Editing a nanobody against a SpoU-type methyltransferase

The target was a SpoU-type tRNA/rRNA methyltransferase domain protein. The site centered on its stretch from Thr121 to His133, including the acidic Glu127 and Asp129 and the hydrophobic Val132, with Glu156 and Met157 nearby.

Target sequence: MVEQKAESKKSVRARANAIKSFRCKNLIAVIENPTDVKNIGTVIRNVNALGVEKVYIVDPRGALPDDWHELRTDKTVSKTSVSAVKWTFVKRFESTEACFDYLDAKGFKSIVTSPHVKGKTSIFLHEGDYTVHHKLAVWFGSEATGISDAAVERSEMCVSVPMFGMIESLNLGTSSGIVLYEVAKQRREYQSRFIWRNRRGKRAEPLPTVMPPSD

Starting nanobody: QVQLVESGGGSVQAGGSLRLSCAASGSTLSDYIVGWFRQAPGKEREGVAALNTLLGSTYYANSVKGRFTVSLDNAKNTVYLQMNSLKPEDTALYYCAAGAIFVKLPYFDDFINYWGQGTQVTVSA

The predicted pose of the binder on its target:
């Protein structure tokens, strides 16, 4: 406790500097219609820990403040994210359509986390190539209602984690962690290779694909 | 809706070469993984080669590595399979296929949306 507390301030600044190059660029997590503010905090925690760049929230009921500063200081979001909300870009949208329109204008493609949907390309998480599009948004639905039909329709495909036990679903914090881990892992590996390939006339070290060591 | 039409099949002697073509209409191939499959008499259909048209990455079955090359001509919306050093074992009906771009190439077989009708390749000893 005492040793950890004495190092925590120095470690935070050193860690923030060390992790900048490991951030997974052009990857956005979208939470559609969250019904519980605690779930928002847990997803923000996963996003920060896994090096995902941004979080968008589709909040049609207006449950969240429009102002990002107010969101960052919300006691429930701060507690459930273990203060990760201070280090994470968050943007709110009034509707699924507004979020898709914004993403489309920025050149993003979207995939949704959803069970298999007839007539839509549906894959298990391990089968996907998440490096195909330079700009990617991954959508998560609320535990109560899942991803909307509108979001499924506008997405490129549905992705799910295969289940092999008696339990056929995972809570949002767990599922978002599993999905974002795989997506960010692939994209971070790609970004290492891509940056290396595009350096002209210079020998370059590949970007690391593992977590930086703690100092 | 994508329509795929293969051409370039025929008979050739062992050691020879053929180039198969797969012309697409109804959509650009740049939105798909495009691959070649073959089915010999009495055997199950097998994947031969695949190309992620966006990434440029390729996958080849071990039996054809170094002999076959898949490529894309975006302007003609056509994918090619160059087959060199042909063996009698390469005799089969060859199919062009297109499927989901978001899938890793080894899993492509399970995510095909469109098939061509096939073109016969016969390699004599």
């Amino acid at each position: 406790m005492v040793e950890q507390k004495a190092e925590s301030k120095k470690s935070v600044r050193a860690r923030a500097n060390a992790i900048k190059s490991f951030r997974c660029k052009n990857l956005i997590a979208v939470i559609e219609n969250p019904t519980d503010v605690k779930n928002i905090g847990t997803v923000i925690r996963n996003v920060n820990a896994l090096g995902v760049e941004k979080v968008y929230i589709v909040d049609p009921r207006g449950a969240l403040p429009d102002d990002w500063h107010e969101l960052r200081t919300d006691k429930t979001v701060s507690k459930t994210s273990v203060s990760a909300v201070k280090w994470t870009f968050v943007k709110r949208f009034e509707s699924t359509e507004a979020c898709f329109d914004y993403l489309d204008a920025k050149g993003f493609k979207s995939i949704v986390t959803s069970p298999h949907v007839k007539g839509k390309t549906s894959i298990f998480l391990h089968e996907g190539d998440y490096t195909v599009h330079h700009k990617l948004a991954v959508w998560f639905g609320s535990e109560a209602t899942g991803i909307s039909d509108a979001a499924v329709e506008r997405s490129e495909m549905c992705v799910s984690v295969p289940m092999f036990g008696m339990i056929e679903s995972l809570n949002l914090g767990t599922s978002s962690g599993i999905v974002l881990y795989e997506v960010a892992k692939q994209r971070r590996e790609y970004q290492s290779r891509f940056i290396w390939r595009n350096r002209r006339g210079k020998r370059a070290e590949p970007l690391p694909t593992v977590m930086p060591p703690s100092d | 809706q994508v329509q795929l039409v293969e051409s370039g099949g025929g008979s050739v002697q062992a050691g020879g070469s053929l180039r198969l073509s797969c012309a697409a209409s109804g959509s650009t191939l740049s939105d798909y993984i495009v691959g070649w499959f073959r089915q010999a008499p009495g055997k199950e259909r097998e994947g031969v080669a695949a190309l992620n048209t966006l990434l440029g990455s390729t996958y080849y079955a071990n039996s054809v590595k170094g002999r076959f090359t898949v490529s894309l001509d975006n302007a003609k919306n056509t994918v090619y399979l160059q087959m060199n050093s042909l063996k009698p074992e390469d005799t089969a009906l060859y199919y062009c296929a297109a499927g989901a771009i978001f899938v890793k190439l080894p899993y492509f077989d399970d995510f095909i949306n469109y098939w061509g009708q096939g073109t016969q390749v016969t390699v004599s000893a």

All structures and outcomes here came from computer prediction, not measurement. Numbering runs sequentially along each chain, without an antibody scheme. Edited residues belong to the nanobody, and the partners they touch belong to the target. Each variant was built from and compared with the parent, the best design up to that point.

The first edit was Leu55→Tyr in CDR2, where leucine rested against the target's Val132. Its computed effect on binding was negative. The variant could not be placed with confidence, leaving the cause unclear, though the larger ring may have fitted poorly.

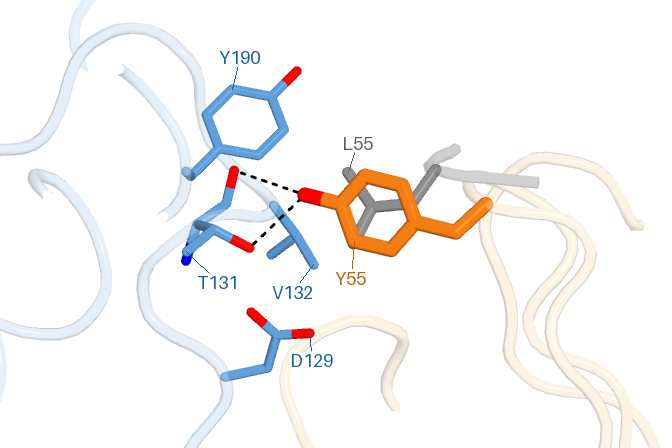
Leu55→Tyr near the target's Thr131 and Val132, with the old side chain gray, the new one orange and target residues blue. Here and below, any dashes link polar atoms that lie close in one sampled model; the text follows the consensus of the predictions, so the two can differ.

Lys104→Leu changed a CDR3 residue that lay along Glu127, Gly128 and Asp129, hydrogen-bonding to the backbones of His126 and Glu127. This was expected to weaken binding. No reliable pose emerged, but leucine lacks the charged amine that plausibly suited this acidic stretch.

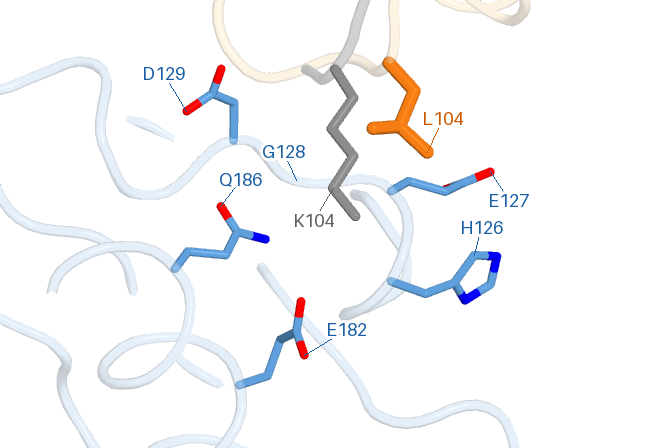
Lys104→Leu, overlaid on the parent's pose, near target residues His126 to Asp129.

Asp110→Lys reversed a CDR3 charge that sat close to the similarly negative Glu127. Introducing it greatly increased predicted affinity, and the variant became the parent. Lys110 formed a salt bridge with Glu127, and the nanobody's Lys104 gained one with Glu182. Turning repulsion into attraction was the likely reason.

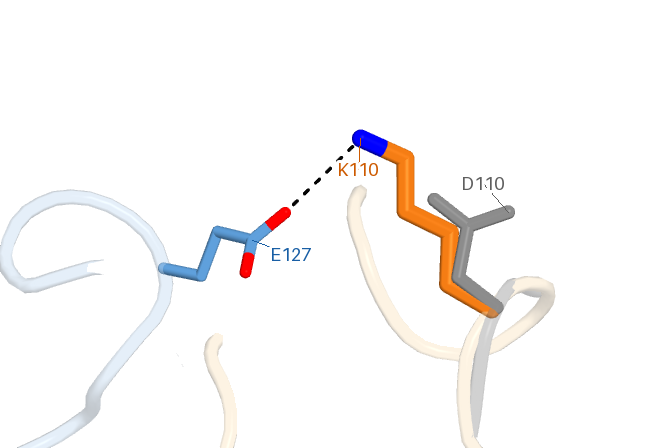
Asp110→Lys beside the target's Glu127, with the earlier nanobody overlaid on the new pose.

Lys104→Arg came with Tyr107→Trp, at a CDR3 position touching His126 and Glu127. The variant was predicted to associate less readily than the parent. Both residues kept most of their contacts, but Arg104 lacked the Glu182 salt bridge. Either larger side chain could have been responsible.

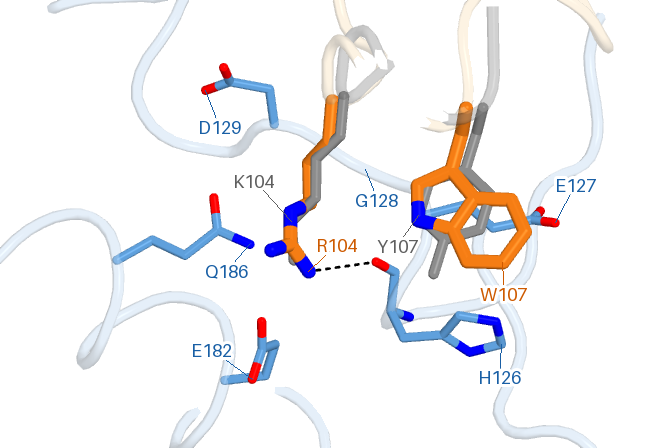
Lys104→Arg and Tyr107→Trp near the target's His126, Glu127 and Glu182.

Phe111→His replaced a CDR3 ring lying against Ile123 and Glu127. The prediction flagged little change in affinity. Histidine kept both contacts and hydrogen-bonded to Glu127. The pose shifted, adding contacts with Thr121 and Leu136 but breaking the bridge from Lys104 to Glu182, so gains and losses may have cancelled.

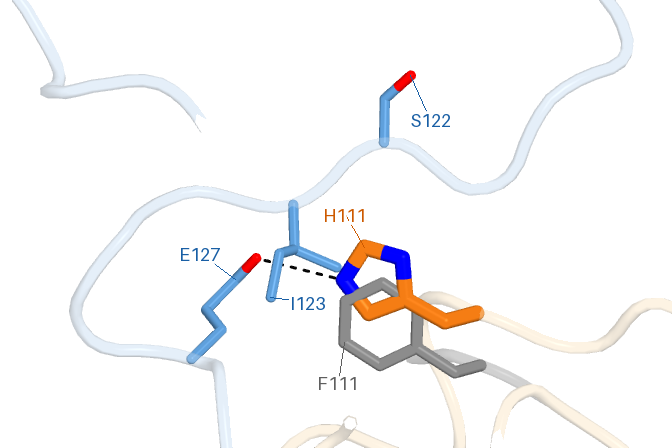
Phe111→His beside the target's Ile123 and Glu127.

Phe102→Tyr added a hydroxyl to a CDR3 residue that now touched Thr121, Glu156 and Met157 and shared a backbone hydrogen bond with Asp129. It likely made the nanobody neither tighter nor looser. Tyrosine kept all this and bonded to the Glu156 backbone, perhaps gaining only what it gave up with water.

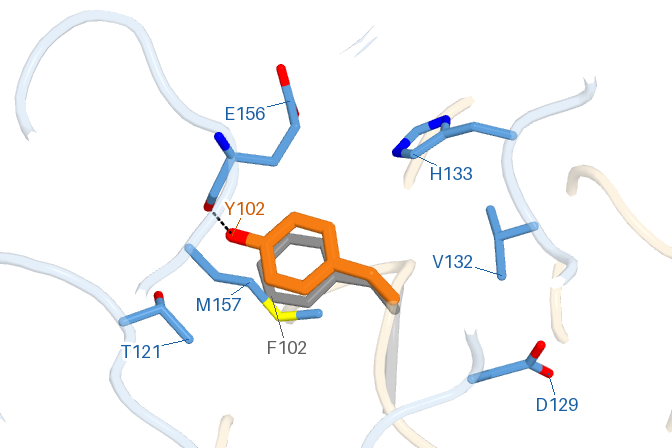
Phe102→Tyr near the target's Asp129, Glu156 and Met157.

Leu54→Tyr, at a CDR2 contact with Val132, was paired with Phe102→Ala, which removed the ring beside Thr121, Glu156 and Met157. Computed binding was about flat. In a shifted pose, Tyr54 still met Val132, while Ala102 kept only Met157 and the Asp129 backbone bond. The ring at 102 seemed dispensable, unless Tyr54 compensated.

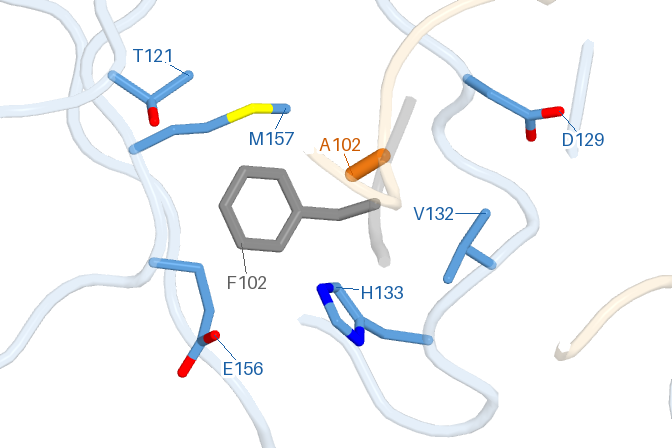
Phe102→Ala near the target's Thr121, Asp129 and Met157.

Leu54→Lys put a charge at that same contact with Val132. Binding was expected to stay much as it was. Lysine only grazed the valine, suggesting that this leucine had contributed little.

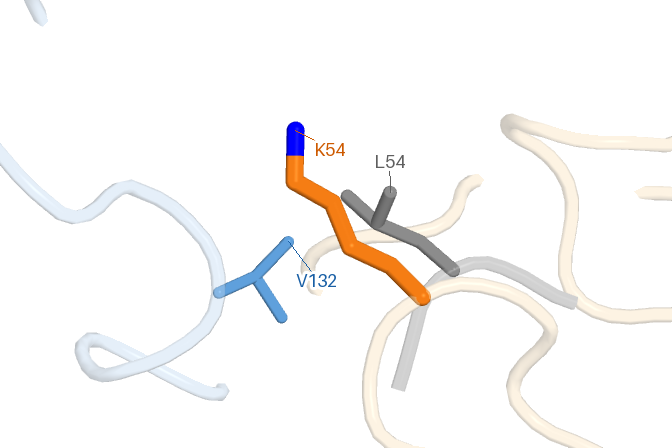
Leu54→Lys beside the target's Val132.

Ser57→Thr added a methyl group to a CDR2 residue that brushed Leu207. It left predicted affinity essentially unchanged. Threonine found no lasting partner, consistent with a position at the interface's fringe.

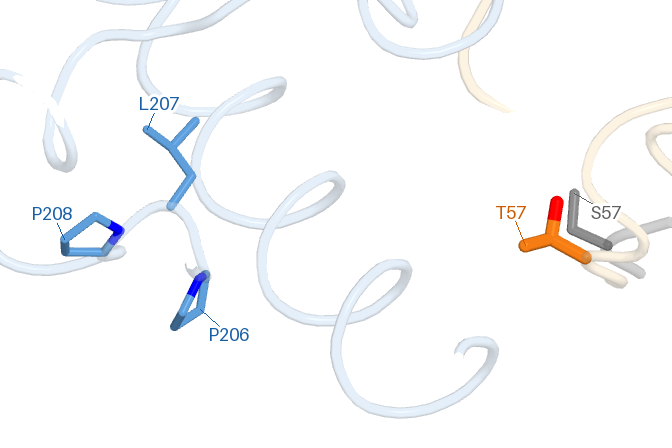
Ser57→Thr near the target's Pro206, Leu207 and Pro208.

One variant combined Leu55→Phe and CDR3's Ile101→Val, both at contacts with Val132, with Lys104→Pro and Tyr107→Trp, both beside His126 and Glu127. It was predicted to associate far less readily, and had no dependable pose. Proline, which cannot donate hydrogen bonds as Lys104 could, was a suspect, but no edit could be singled out.

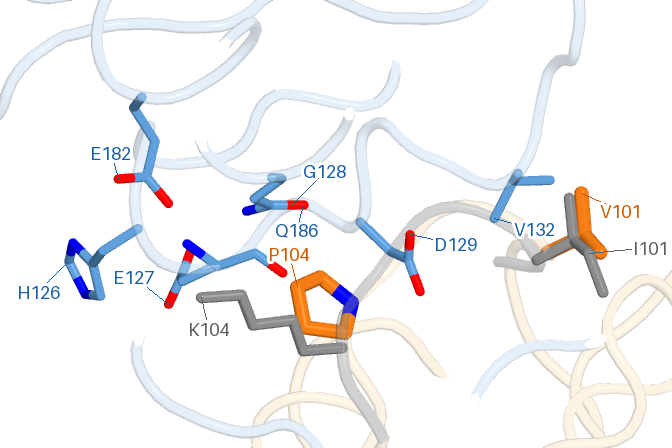
Lys104→Pro and Ile101→Val, overlaid on the parent's pose, near the target's Glu127, Asp129 and Val132.

Gly99→Ala altered a CDR3 residue with no regular hold on the target. It was flagged as a possible affinity loss. Alanine found no partner either, yet the pose moved. Contacts did not explain the result; glycine may have allowed a loop shape that alanine strained.

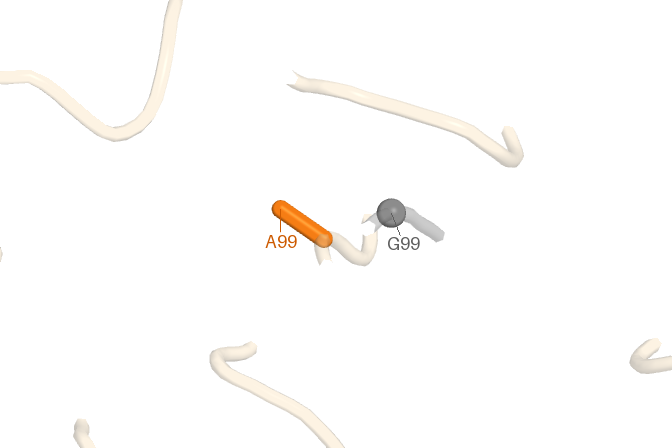
Gly99→Ala, with no target residue close enough to be drawn.

Leu55→Tyr returned, again replacing the leucine against Val132, now in the parent carrying Lys110. It likely made a looser binder. Tyrosine touched Thr131, Val132 and Tyr190 and hydrogen-bonded to the first two. Those extra contacts did not account for the loss, which again hinted that a large ring fitted poorly here.

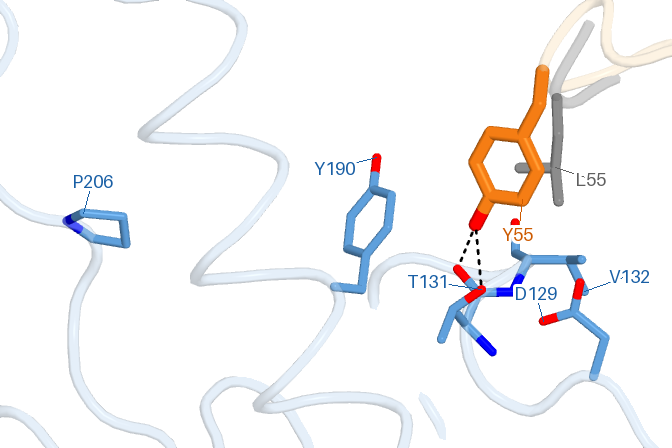
Leu55→Tyr among the target's Thr131, Val132 and Tyr190.

Ala100→Asn, at a CDR3 position without a stable partner, came with Phe102→Leu, beside Thr121, Glu156 and Met157. The computed effect on binding was positive, and both edits were carried forward. In a shifted pose, Asn100 touched Thr121 and hydrogen-bonded to the Glu156 backbone. Leu102 kept its Asp129 bond and nestled among Val132, His133, Glu156 and Met157. The nanobody's Phe111 also reached Thr121, while Lys104 lost its Glu182 bridge. The smaller leucine may have made room for asparagine, though neither edit was tested alone.

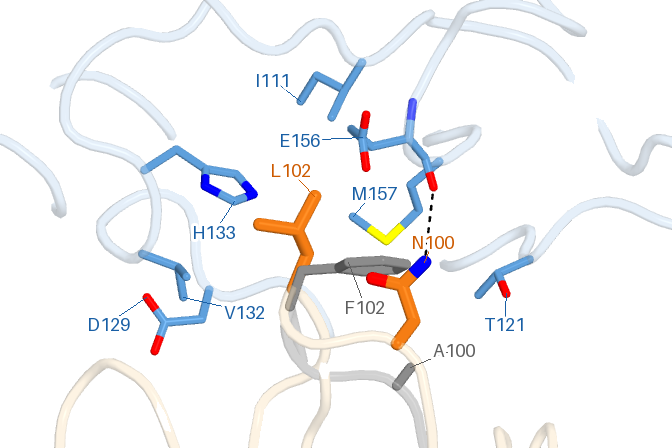
Phe102→Leu and Ala100→Asn near the target's Thr121, His133, Glu156 and Met157.

Ile101→Pro replaced a contact with Val132, alongside Asn113→Gln, where the CDR3 asparagine skimmed Thr121. The pair was expected to weaken binding. Proline hardly reached Val132, glutamine held nothing, and the neighboring Asn100 lost both its contacts. Proline may have distorted the loop, though the edits were not separated.

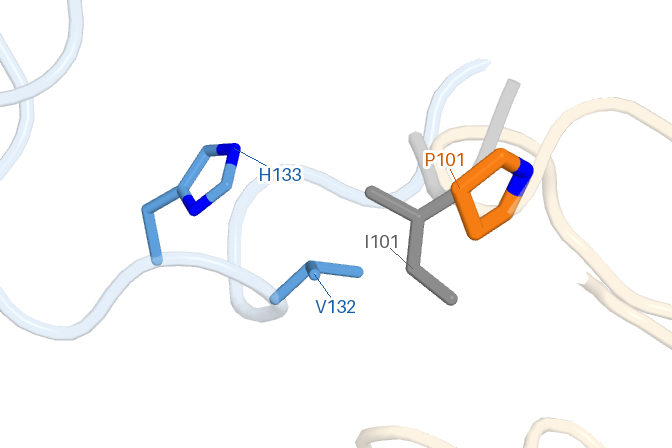
Ile101→Pro near the target's Val132 and His133.

Thr53→Ser in CDR2 and Ile112→Val in CDR3, neither at a persistent contact, came with Phe111→His, against Thr121, Ile123 and Glu127, and Asn113→Gln, at the edge of Thr121. Introducing them increased predicted affinity, and all four entered the parent. His111 left Thr121 but hydrogen-bonded to Glu127, Gln113 hydrogen-bonded to Thr121, and the other two stayed out of contact. The new bonds plausibly helped, but histidine alone had been neutral earlier, so the credit belonged to the set.

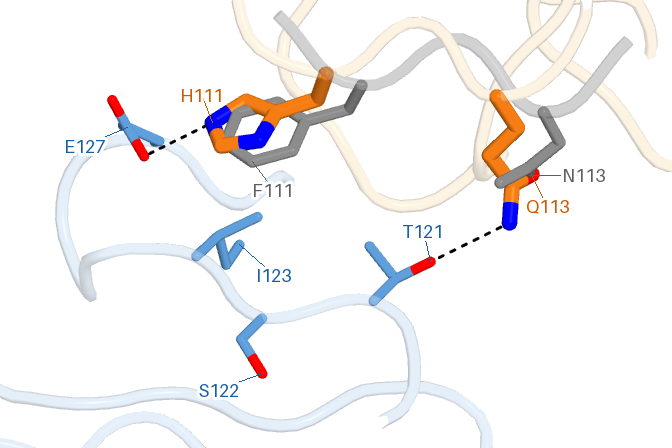
Phe111→His and Asn113→Gln near the target's Thr121, Ile123 and Glu127.

Asn52→Ala and Leu54→Ile changed CDR2 residues that now only brushed Val132. With them came Leu55→Arg, at a firmer Val132 contact, and Lys104→Ile, along His126 to Asp129. The variant was predicted to associate far less readily. None of the edited CDR2 residues held Val132. Arg55 made a salt bridge with Asp129 and a hydrogen bond to Thr131, but sat near the positive Arg193. Ile104 lost His126 and Gly128, and the nanobody's Asn100 lost its Glu156 bond. Several of these changes probably added up.

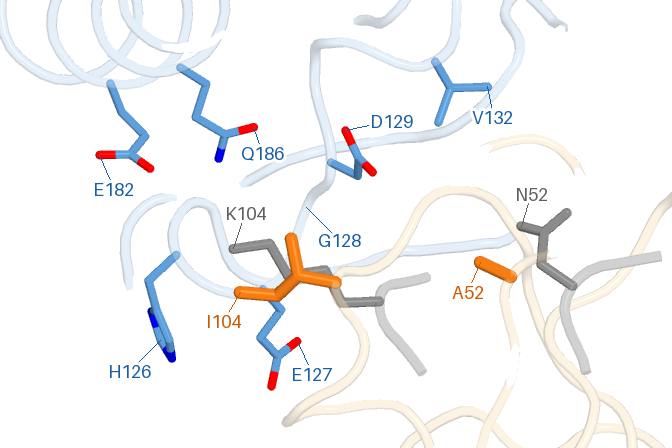
Lys104→Ile and Asn52→Ala near the target's His126, Glu127, Asp129 and Val132.

Asn100→Pro replaced the residue touching Thr121 and bonded to Glu156, while Ile101→Val trimmed a contact with Val132. They were flagged as a possible affinity loss. Thr121 and Val132 stayed in contact, but the Glu156 hydrogen bond vanished. That may have been the cost, although a stiffer loop or smaller valine could also have mattered.

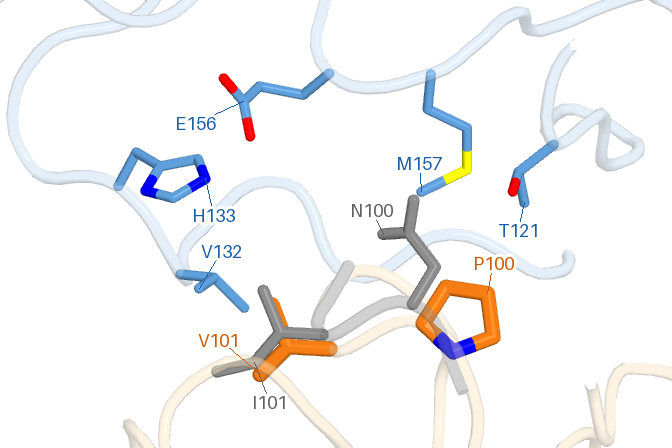
Asn100→Pro and Ile101→Val near the target's Thr121, Val132 and Glu156.

The best design overall carried Thr53→Ser, Ala100→Asn, Phe102→Leu, Asp110→Lys, Phe111→His, Ile112→Val and Asn113→Gln. Its interface was confidently modelled, and it was predicted to bind far better than the start.

Final nanobody: QVQLVESGGGSVQAGGSLRLSCAASGSTLSDYIVGWFRQAPGKEREGVAALNSLLGSTYYANSVKGRFTVSLDNAKNTVYLQMNSLKPEDTALYYCAAGNILVKLPYFDKHVQYWGQGTQVTVSA

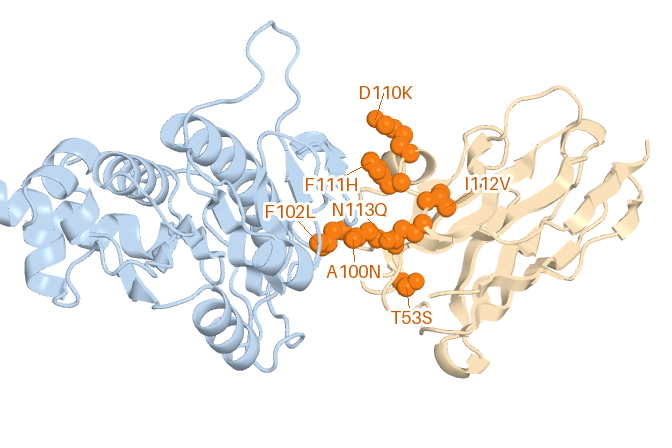
The final complex, with the target pale blue, the nanobody pale orange and side chains that differ from the start as orange spheres.

The predictions favored a binder that used CDR3 to meet the target's acidic stretch with positive charge. The clearest case was Lys110 facing Glu127. Lys104 supplied backbone contacts there, and every variant replacing it fared worse, even the one with arginine. Tyr107 lay beside His126 and Glu127, and tryptophan appeared there only in losing combinations.

Around the target's Val132, the predictions favored the nanobody's aliphatic Leu55 and Ile101. Position 102 kept its backbone bond to Asp129 with side chains of several sizes, and leucine did best when paired with Asn100. Polar residues completed the interface, each favored only in combination: Asn100 bonding to Glu156, His111 to Glu127 and Gln113 to Thr121. Nanobody positions 54 and 57 seemed tolerant. The predictions argued against a negative charge at 110, tyrosine at 55, alanine in place of Gly99 and, less conclusively, proline at 100, 101 or 104.